Researcher: How can a nanobody grip a largely helical surface where small hydrophobic side chains lie among acids and amides? The target is a thiamine-binding protein domain-containing protein, or possibly one domain of it.

Target sequence: MATVTAGFQVLPNGKDVDTDGVIPKIVEVVQNSGLTYHVGPMETVIEGSIDDVFNVIKSAQQVGIDEGASDVLTNIKLHYHKDGVSIKDKLTHVNEGMQGK

Starting nanobody: QVQLVETGGGSVQAGDSLTLSCAASERLYFFAAIGWYRQVPGKEREPVAALRVFTGRTNYADSVEGRFTISRDNAKNTMYLRMSSLKPEDTAVYYCAALRLLSRDESKLYWGQGTQVTVSS

A model of the two together, with the target as the first chain:
């Protein structure tokens, strides 16, 4: 199975939701997934099979709902290559034939 | 703190089926893994079945493979052990367990109080 890399951001809405309080719980979900990840200031990047990545993102959305959001907007950037893509490869930018465009 | 509560134990005959339930006080997505262990008096607690929460991958003890199935219902924060073709040697106290990774270097394994399963010949 090819490894994908996804950047995602969960944006919960609702008058009773503490949007800043949701972020640490989402990080805990990502941590418990066992996937390789990077938490950035604007988004979280995860690496895994496409099924595992989407399962994590689905759980992250549910955190927003469980914490009181009426709706959640989730931005997802997914990078797929048939031979796999990793966070490490993106940071080095060294393999022309293996990077997706 | 996480609480795990088992239900569904009881006495049955060899060849019968039984389903155990375990309700968690937290959402299942806070756990890396969930599972079932069992203990016969005088012996150590042994693993029976485990499920990795995000991948759905399962592992079973050789003695129960093909007869037991671990599953979960995320909406109800509940995990299950469906036991079929029960044998007298399956008689034990069954415990549910959940592994929570709290930080990079800190984890905690939570246990239920146990439920008795007795299988008569």
């Amino acid at each position: 199975m090819a490894t994908v890399t996804a950047g995602f951001q969960v944006l919960p809405n609702g008058k009773d939701v503490d949007t800043d309080g949701v972020i640490p719980k989402i990080v805990e979900v990502v941590q418990n997934s066992g996937l390789t990840y990077h938490v950035g200031p604007m988004e979280t990047v995860i690496e895994g099979s496409i099924d595992d990545v989407f399962n994590v993102i689905k759980s992250a959305q549910q955190v927003g709902i469980d914490e009181g959001a009426s709706d959640v907007l989730t931005n997802i950037k997914l990078h797929y290559h048939k031979d796999g893509v990793s966070i490490k490869d993106k940071l080095t930018h060294v393999n022309e034939g293996m990077q997706g465009k | 703190q996480v609480q795990l509560v088992e239900t569904g134990g009881g006495s049955v005959q060899a060849g019968d089926s039984l389903t155990l339930s375990c309700a968690a006080s937290e959402r299942l997505y806070f756990f890396a893994a969930i599972g079932w262990y069992r203990q016969v008096p005088g012996k150590e607690r042994e693993p029976v079945a485990a499920l990795r929460v995000f991948t759905g991958r399962t592992n079973y003890a050789d003695s129960v493979e093909g007869r037991f199935t671990i599953s979960r219902d995320n909406a109800k924060n509940t995990m299950y052990l469906r036991m079929s073709s029960l044998k007298p040697e399956d008689t034990a106290v069954y415990y549910c367990a959940a592994l929570r990774l709290l930080s990079r270097d800190e984890s905690k394994l939570y246990w239920g109080q146990g439920t008795q399963v007795t299988v008569s010949s």

Modeller: It has to cover the nonpolar patches while finding partners for the polar groups around them. All structures and binding changes here are computed, with no measurement to confirm them. Numbering is sequential along each chain and follows no antibody scheme.

Researcher: Binder L101, in CDR3, rests against target N32 and makes backbone hydrogen bonds to Q31 and N32. Should I expect L101->K to boost binding?

Modeller: Yes, a boost is predicted, and this becomes the running best. K101 shows only the backbone bond to target N32, so the contacts don't explain the gain.

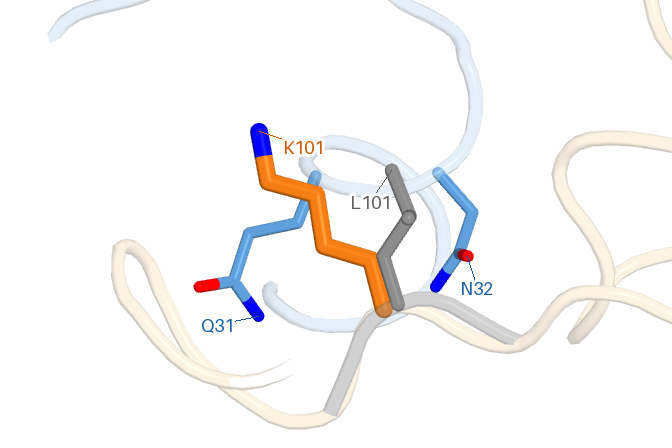
L101->K beside target Q31 and N32, with the old side chain gray, the new one orange and target residues blue. These views use one predicted model apiece and draw its polar contacts as dashes; the discussion ignores those that don't recur across predictions.

Researcher: Binder F30, in CDR1, lies against target K25, E28 and V29, with a backbone bond to N32. Binder F54, in CDR2, covers target V29, N32, S33, V56 and S59. Is binding better after F30->K with F54->L, or not?

Modeller: Not. It's predicted to be far worse. The variant has no reliable placement on the target, and with two rings removed together, neither edit can be singled out.

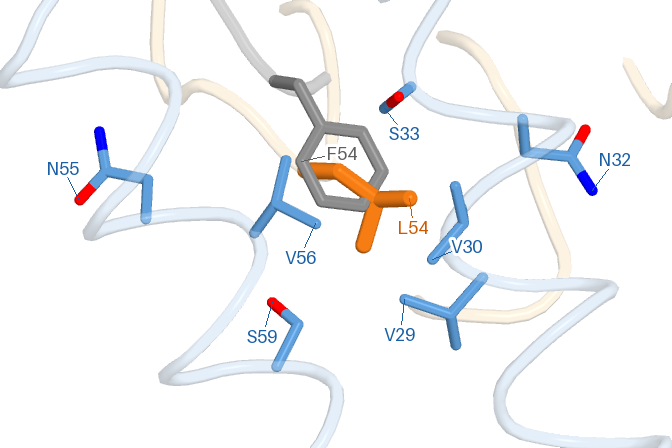
F54->L among target residues including V29, N32, S33, V56 and S59.

Researcher: Binder F31, in CDR1, only grazes target N32. Would the F31->E variant outcompete the running best?

Modeller: No, it is expected to lose badly. No dependable binding geometry emerges. So faint a contact can't explain that, though the ring may support the loop's shape.

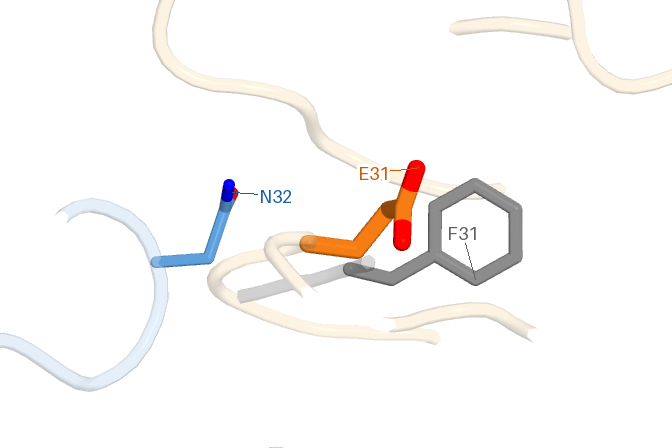
F31->E near target N32, with the variant laid onto the earlier design's pose.

Researcher: Binder R100, in CDR3, forms a salt bridge with target E28, which binder F30 also touches. Is F30->Y with R100->E likely to strengthen binding?

Modeller: No, predicted binding is much weaker. The complex is uncertain. An acid facing target E28 would plausibly be repelled, but the tyrosine's added hydroxyl may also contribute.

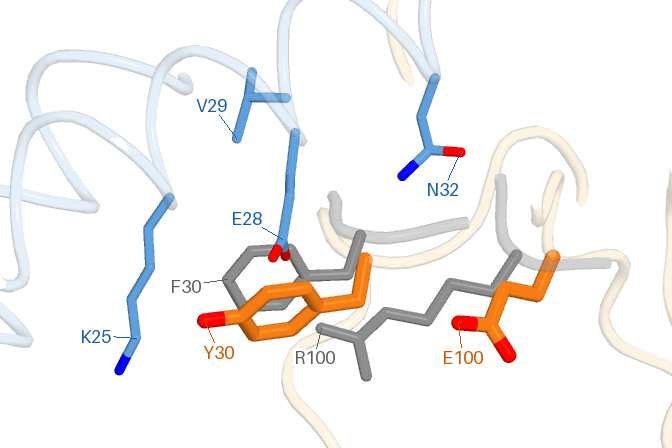
F30->Y and R100->E with target K25, E28, V29 and N32.

Researcher: Binder Y29, in CDR1, nestles against target V29, S59, Q62 and V63 and hydrogen-bonds to D66. Binder F54 covers the adjoining patch. Could Y29->G with F54->L cost some grip?

Modeller: Yes, the modelled grip loosens greatly. The binder finds no convincing position. Glycine gives up both ring and hydroxyl, a plausible cause, although the edits aren't separated.

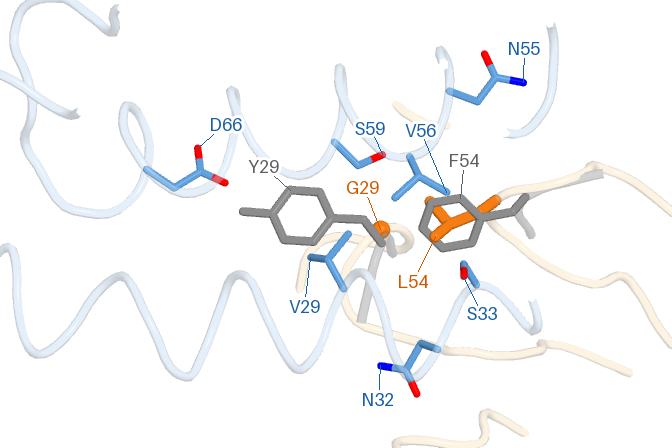
Y29->G and F54->L with target residues including V29, V56, S59 and D66.

Researcher: Binder R27, in CDR1, leans on target D66 and forms a salt bridge with it. Should I expect R27->L to boost binding?

Modeller: No, expect a steep decline. The new contacts can't be trusted, but leucine cannot pair with a carboxylate, which suggests the salt bridge matters.

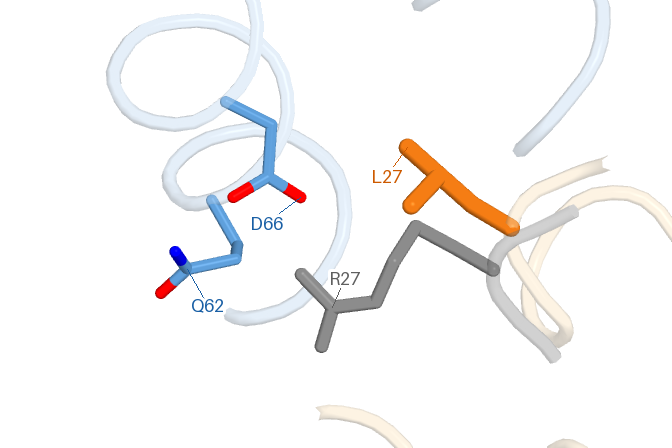
R27->L beside target Q62 and D66.

Researcher: Back to binder Y29, lying across target V29 and V63 and bonded to D66. Is binding better after Y29->E?

Modeller: No, it's computed to be far worse, with no settled placement. Glutamate probably covers the valines poorly, and it would bring negative charge toward target D66.

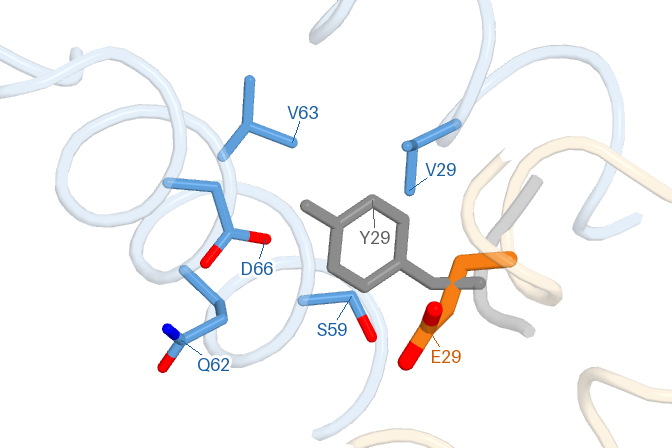
Y29->E with target V29, S59, Q62, V63 and D66.

Researcher: In the binder's CDR3, R100 pairs with target E28, and R104 has a backbone hydrogen bond to target Q31. Would a variant with R100->E and R104->F outcompete the running best?

Modeller: No, it is predicted to lose by a wide margin. Its geometry is unresolved. Charge reversal opposite target E28 is again a suspect, though the share due to R104->F is unknown.

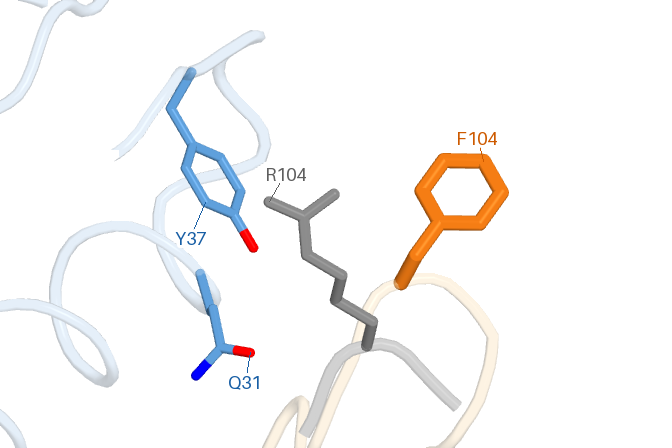
R104->F near target Q31 and Y37, with the variant laid onto the earlier design's pose.

Researcher: Binder R27 and Y29 both engage target D66, and the tyrosine also covers the nearby valines. Is R27->Y with Y29->N likely to strengthen binding?

Modeller: No, a large weakening is expected. No clear arrangement emerges. The pair removes both a positive charge and the ring over the valines, and a tyrosine at binder position 27 apparently can't compensate.

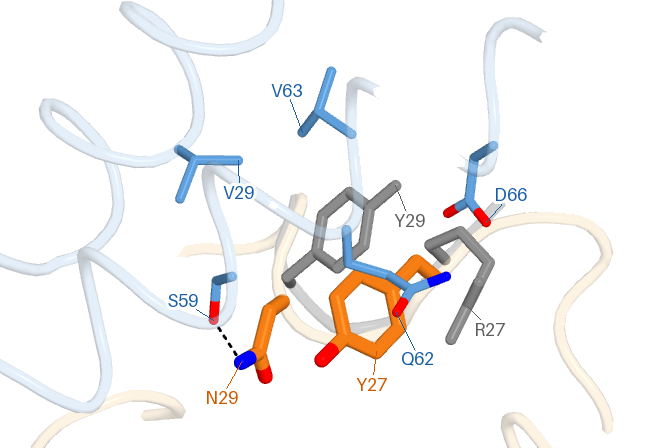
R27->Y and Y29->N with target V29, S59, Q62, V63 and D66.

Researcher: Binder S103, in CDR3, just brushes target Q31. Could S103->T cost the binder some grip?

Modeller: No, the predicted grip stays about as before. Threonine brushes Q31 just as lightly, so its extra methyl seems to add little. The running best still carries only L101->K.

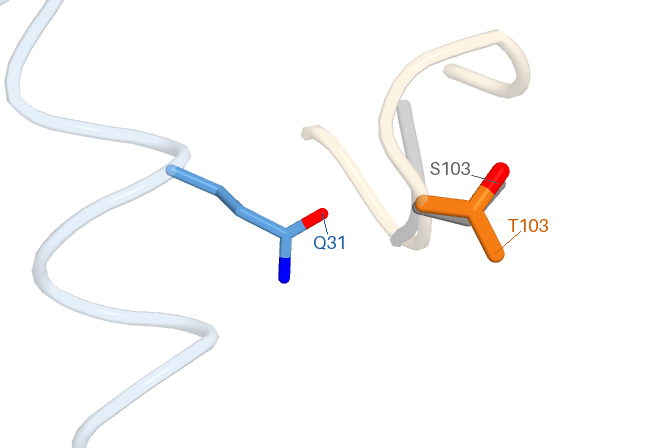
S103->T beside target Q31.

Researcher: Take binder R100, the partner of target E28, on its own. Should I expect R100->F to boost binding?

Modeller: No, expect a sharp decline. The binder can't be placed with confidence. This edit isolates the position and suggests that a neutral ring cannot replace the charge pair.

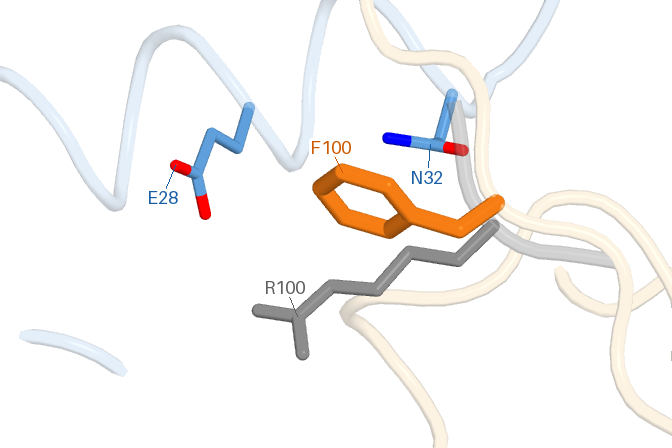
R100->F with target E28 and N32.

Researcher: Binder F54 spreads over target V29, N32, S33, V56 and S59. Is binding better after F54->N, or not?

Modeller: Better, yes, in the prediction, and the edit joins the running best. N54 touches target S33, hydrogen-bonds to the backbone of D52 and V56, and makes a backbone bond to N55. Binder T55 also settles against target D52. These polar contacts probably outweigh the lost ring, and a leucine side chain could offer no such bonds.

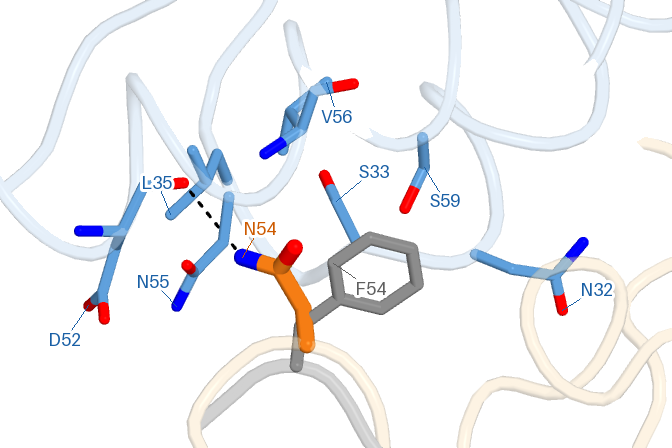
F54->N among target residues including S33, D52, N55 and V56.

Researcher: Binder F30 still lies on target K25, E28 and V29, with its backbone bond to N32. Would the F30->S variant outcompete the running best?

Modeller: No, it is expected to fall far behind. Its position on the target is uncertain. Serine is probably too small and polar to cover the valine and the carbon stems of those charged residues.

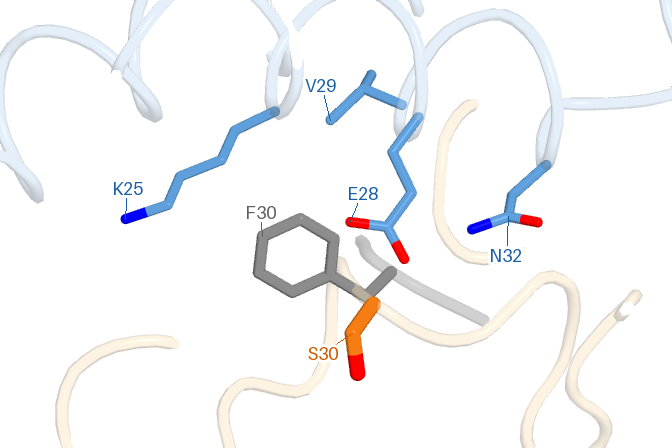
F30->S with target K25, E28, V29 and N32.

Researcher: Binder A32, in CDR1, touches target N32 and makes a backbone bond to it. Binder T55, in CDR2, rests on target D52. Is A32->R with T55->S likely to strengthen binding?

Modeller: Yes, stronger binding is predicted, and both edits carry forward. R32 keeps that bond and adds hydrogen bonds to the backbone of target Q31 and N32, while S55 only skims target D52 and N55. Binder R27 gains close contact with target D66, and binder K101 loses some with target N32. Arginine's reach to backbone carbonyls near the helix end may help, but neither edit is isolated.

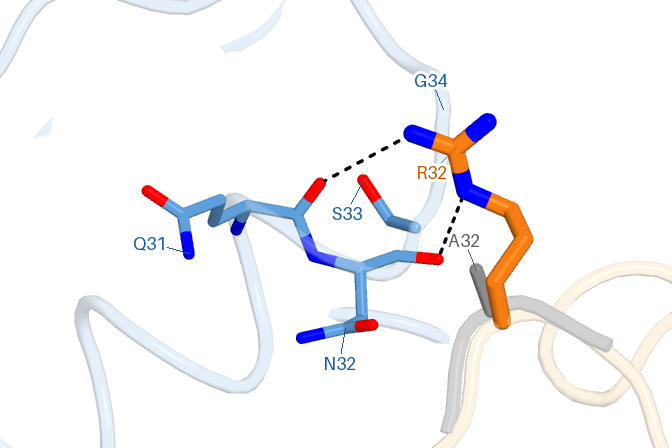
A32->R with target Q31, N32, S33 and G34.

Researcher: In CDR3, binder R100 bridges to target E28, while binder L109 has no lasting target contact. Could R100->K with L109->Q cost some grip?

Modeller: No, the modelled grip tightens, and both edits enter the running best. K100 keeps the salt bridge, consistent with charge being what matters there. Q109 still has no steady contact, and binder E26 now sits near the like-charged target E28. These contacts don't account for the improvement.

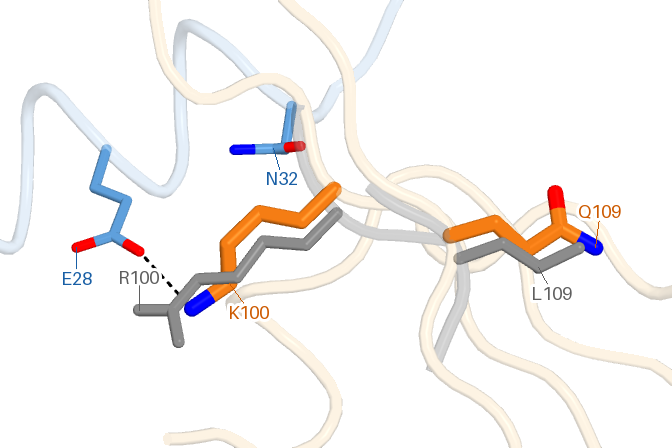
R100->K and L109->Q with target E28 and N32.

Researcher: Binder R32 now lies against target N32 and G34, with a backbone bond to N32. Binder N54 touches target S33 and bonds to D52, N55 and V56. Should I expect R32->G with N54->H to boost binding?

Modeller: No, expect a decline, so the running best stands. G32 keeps only the backbone bond. H54 touches target S33 and V56 and keeps the N55 bond, but loses the bonds to the D52 and V56 backbone. The losses at either position could be responsible.

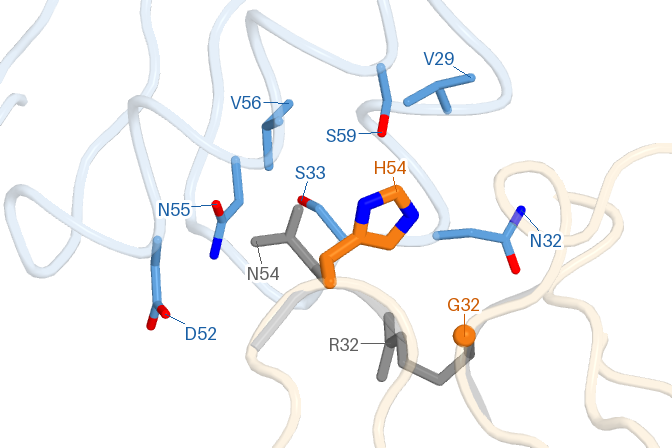
R32->G and N54->H with target residues including N32, S33, D52, N55 and V56.

Researcher: Binder F30 covers target K25, E28 and V29 and bonds through the backbone to N32. Is binding better after F30->V, or not?

Modeller: Not. It's predicted to be far worse. The backbone bond survives, but the side-chain contacts disappear, and binder E26 is no longer near target E28. Hydrophobicity alone seems insufficient without the ring's reach.

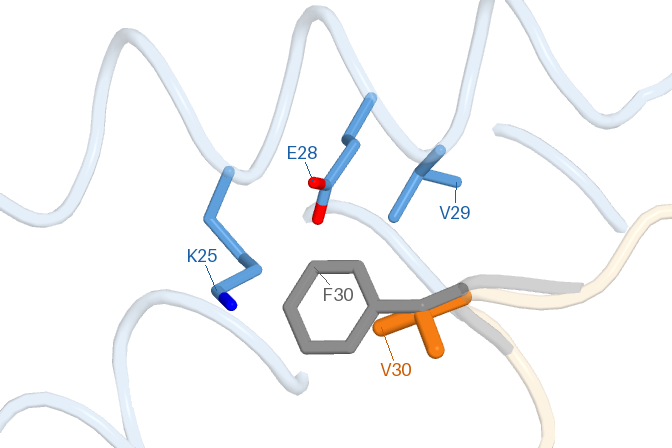
F30->V with target K25, E28 and V29.

Researcher: Which design comes out best overall?

Modeller: The one carrying A32->R, F54->N, T55->S, R100->K, L101->K and L109->Q. Its predicted binding is far better than the starting design's, and its interface is modelled with confidence.

Final nanobody: QVQLVETGGGSVQAGDSLTLSCAASERLYFFRAIGWYRQVPGKEREPVAALRVNSGRTNYADSVEGRFTISRDNAKNTMYLRMSSLKPEDTAVYYCAALKKLSRDESKQYWGQGTQVTVSS

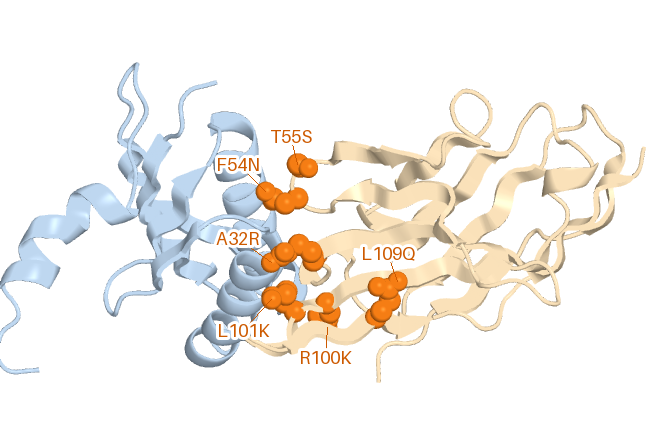
The whole final complex, with the target pale blue, the binder pale orange and side chains that differ from the start as orange spheres.

Researcher: So what does this target want from a binder?

Modeller: The predictions favor two aromatic side chains in the binder's CDR1: Y29 over target V29 and V63, bonded to D66, and F30 over target K25, E28 and V29. They also favor positive charges facing two target acids, with binder R27 opposite D66 and lysine or arginine at binder position 100 opposite E28.

At binder position 54, they prefer asparagine, which bonds to the target backbone, over phenylalanine. Binder R32 and K101 make backbone hydrogen bonds around target N32, although the arginine's benefit is seen only alongside another edit.

The predictions argue against shrinking the rings at binder positions 29 and 30, removing the positive charge at 27 or 100, or placing an acid at 29, 31 or 100. Binder F31 is a reminder that a residue with little target contact may still be costly to replace.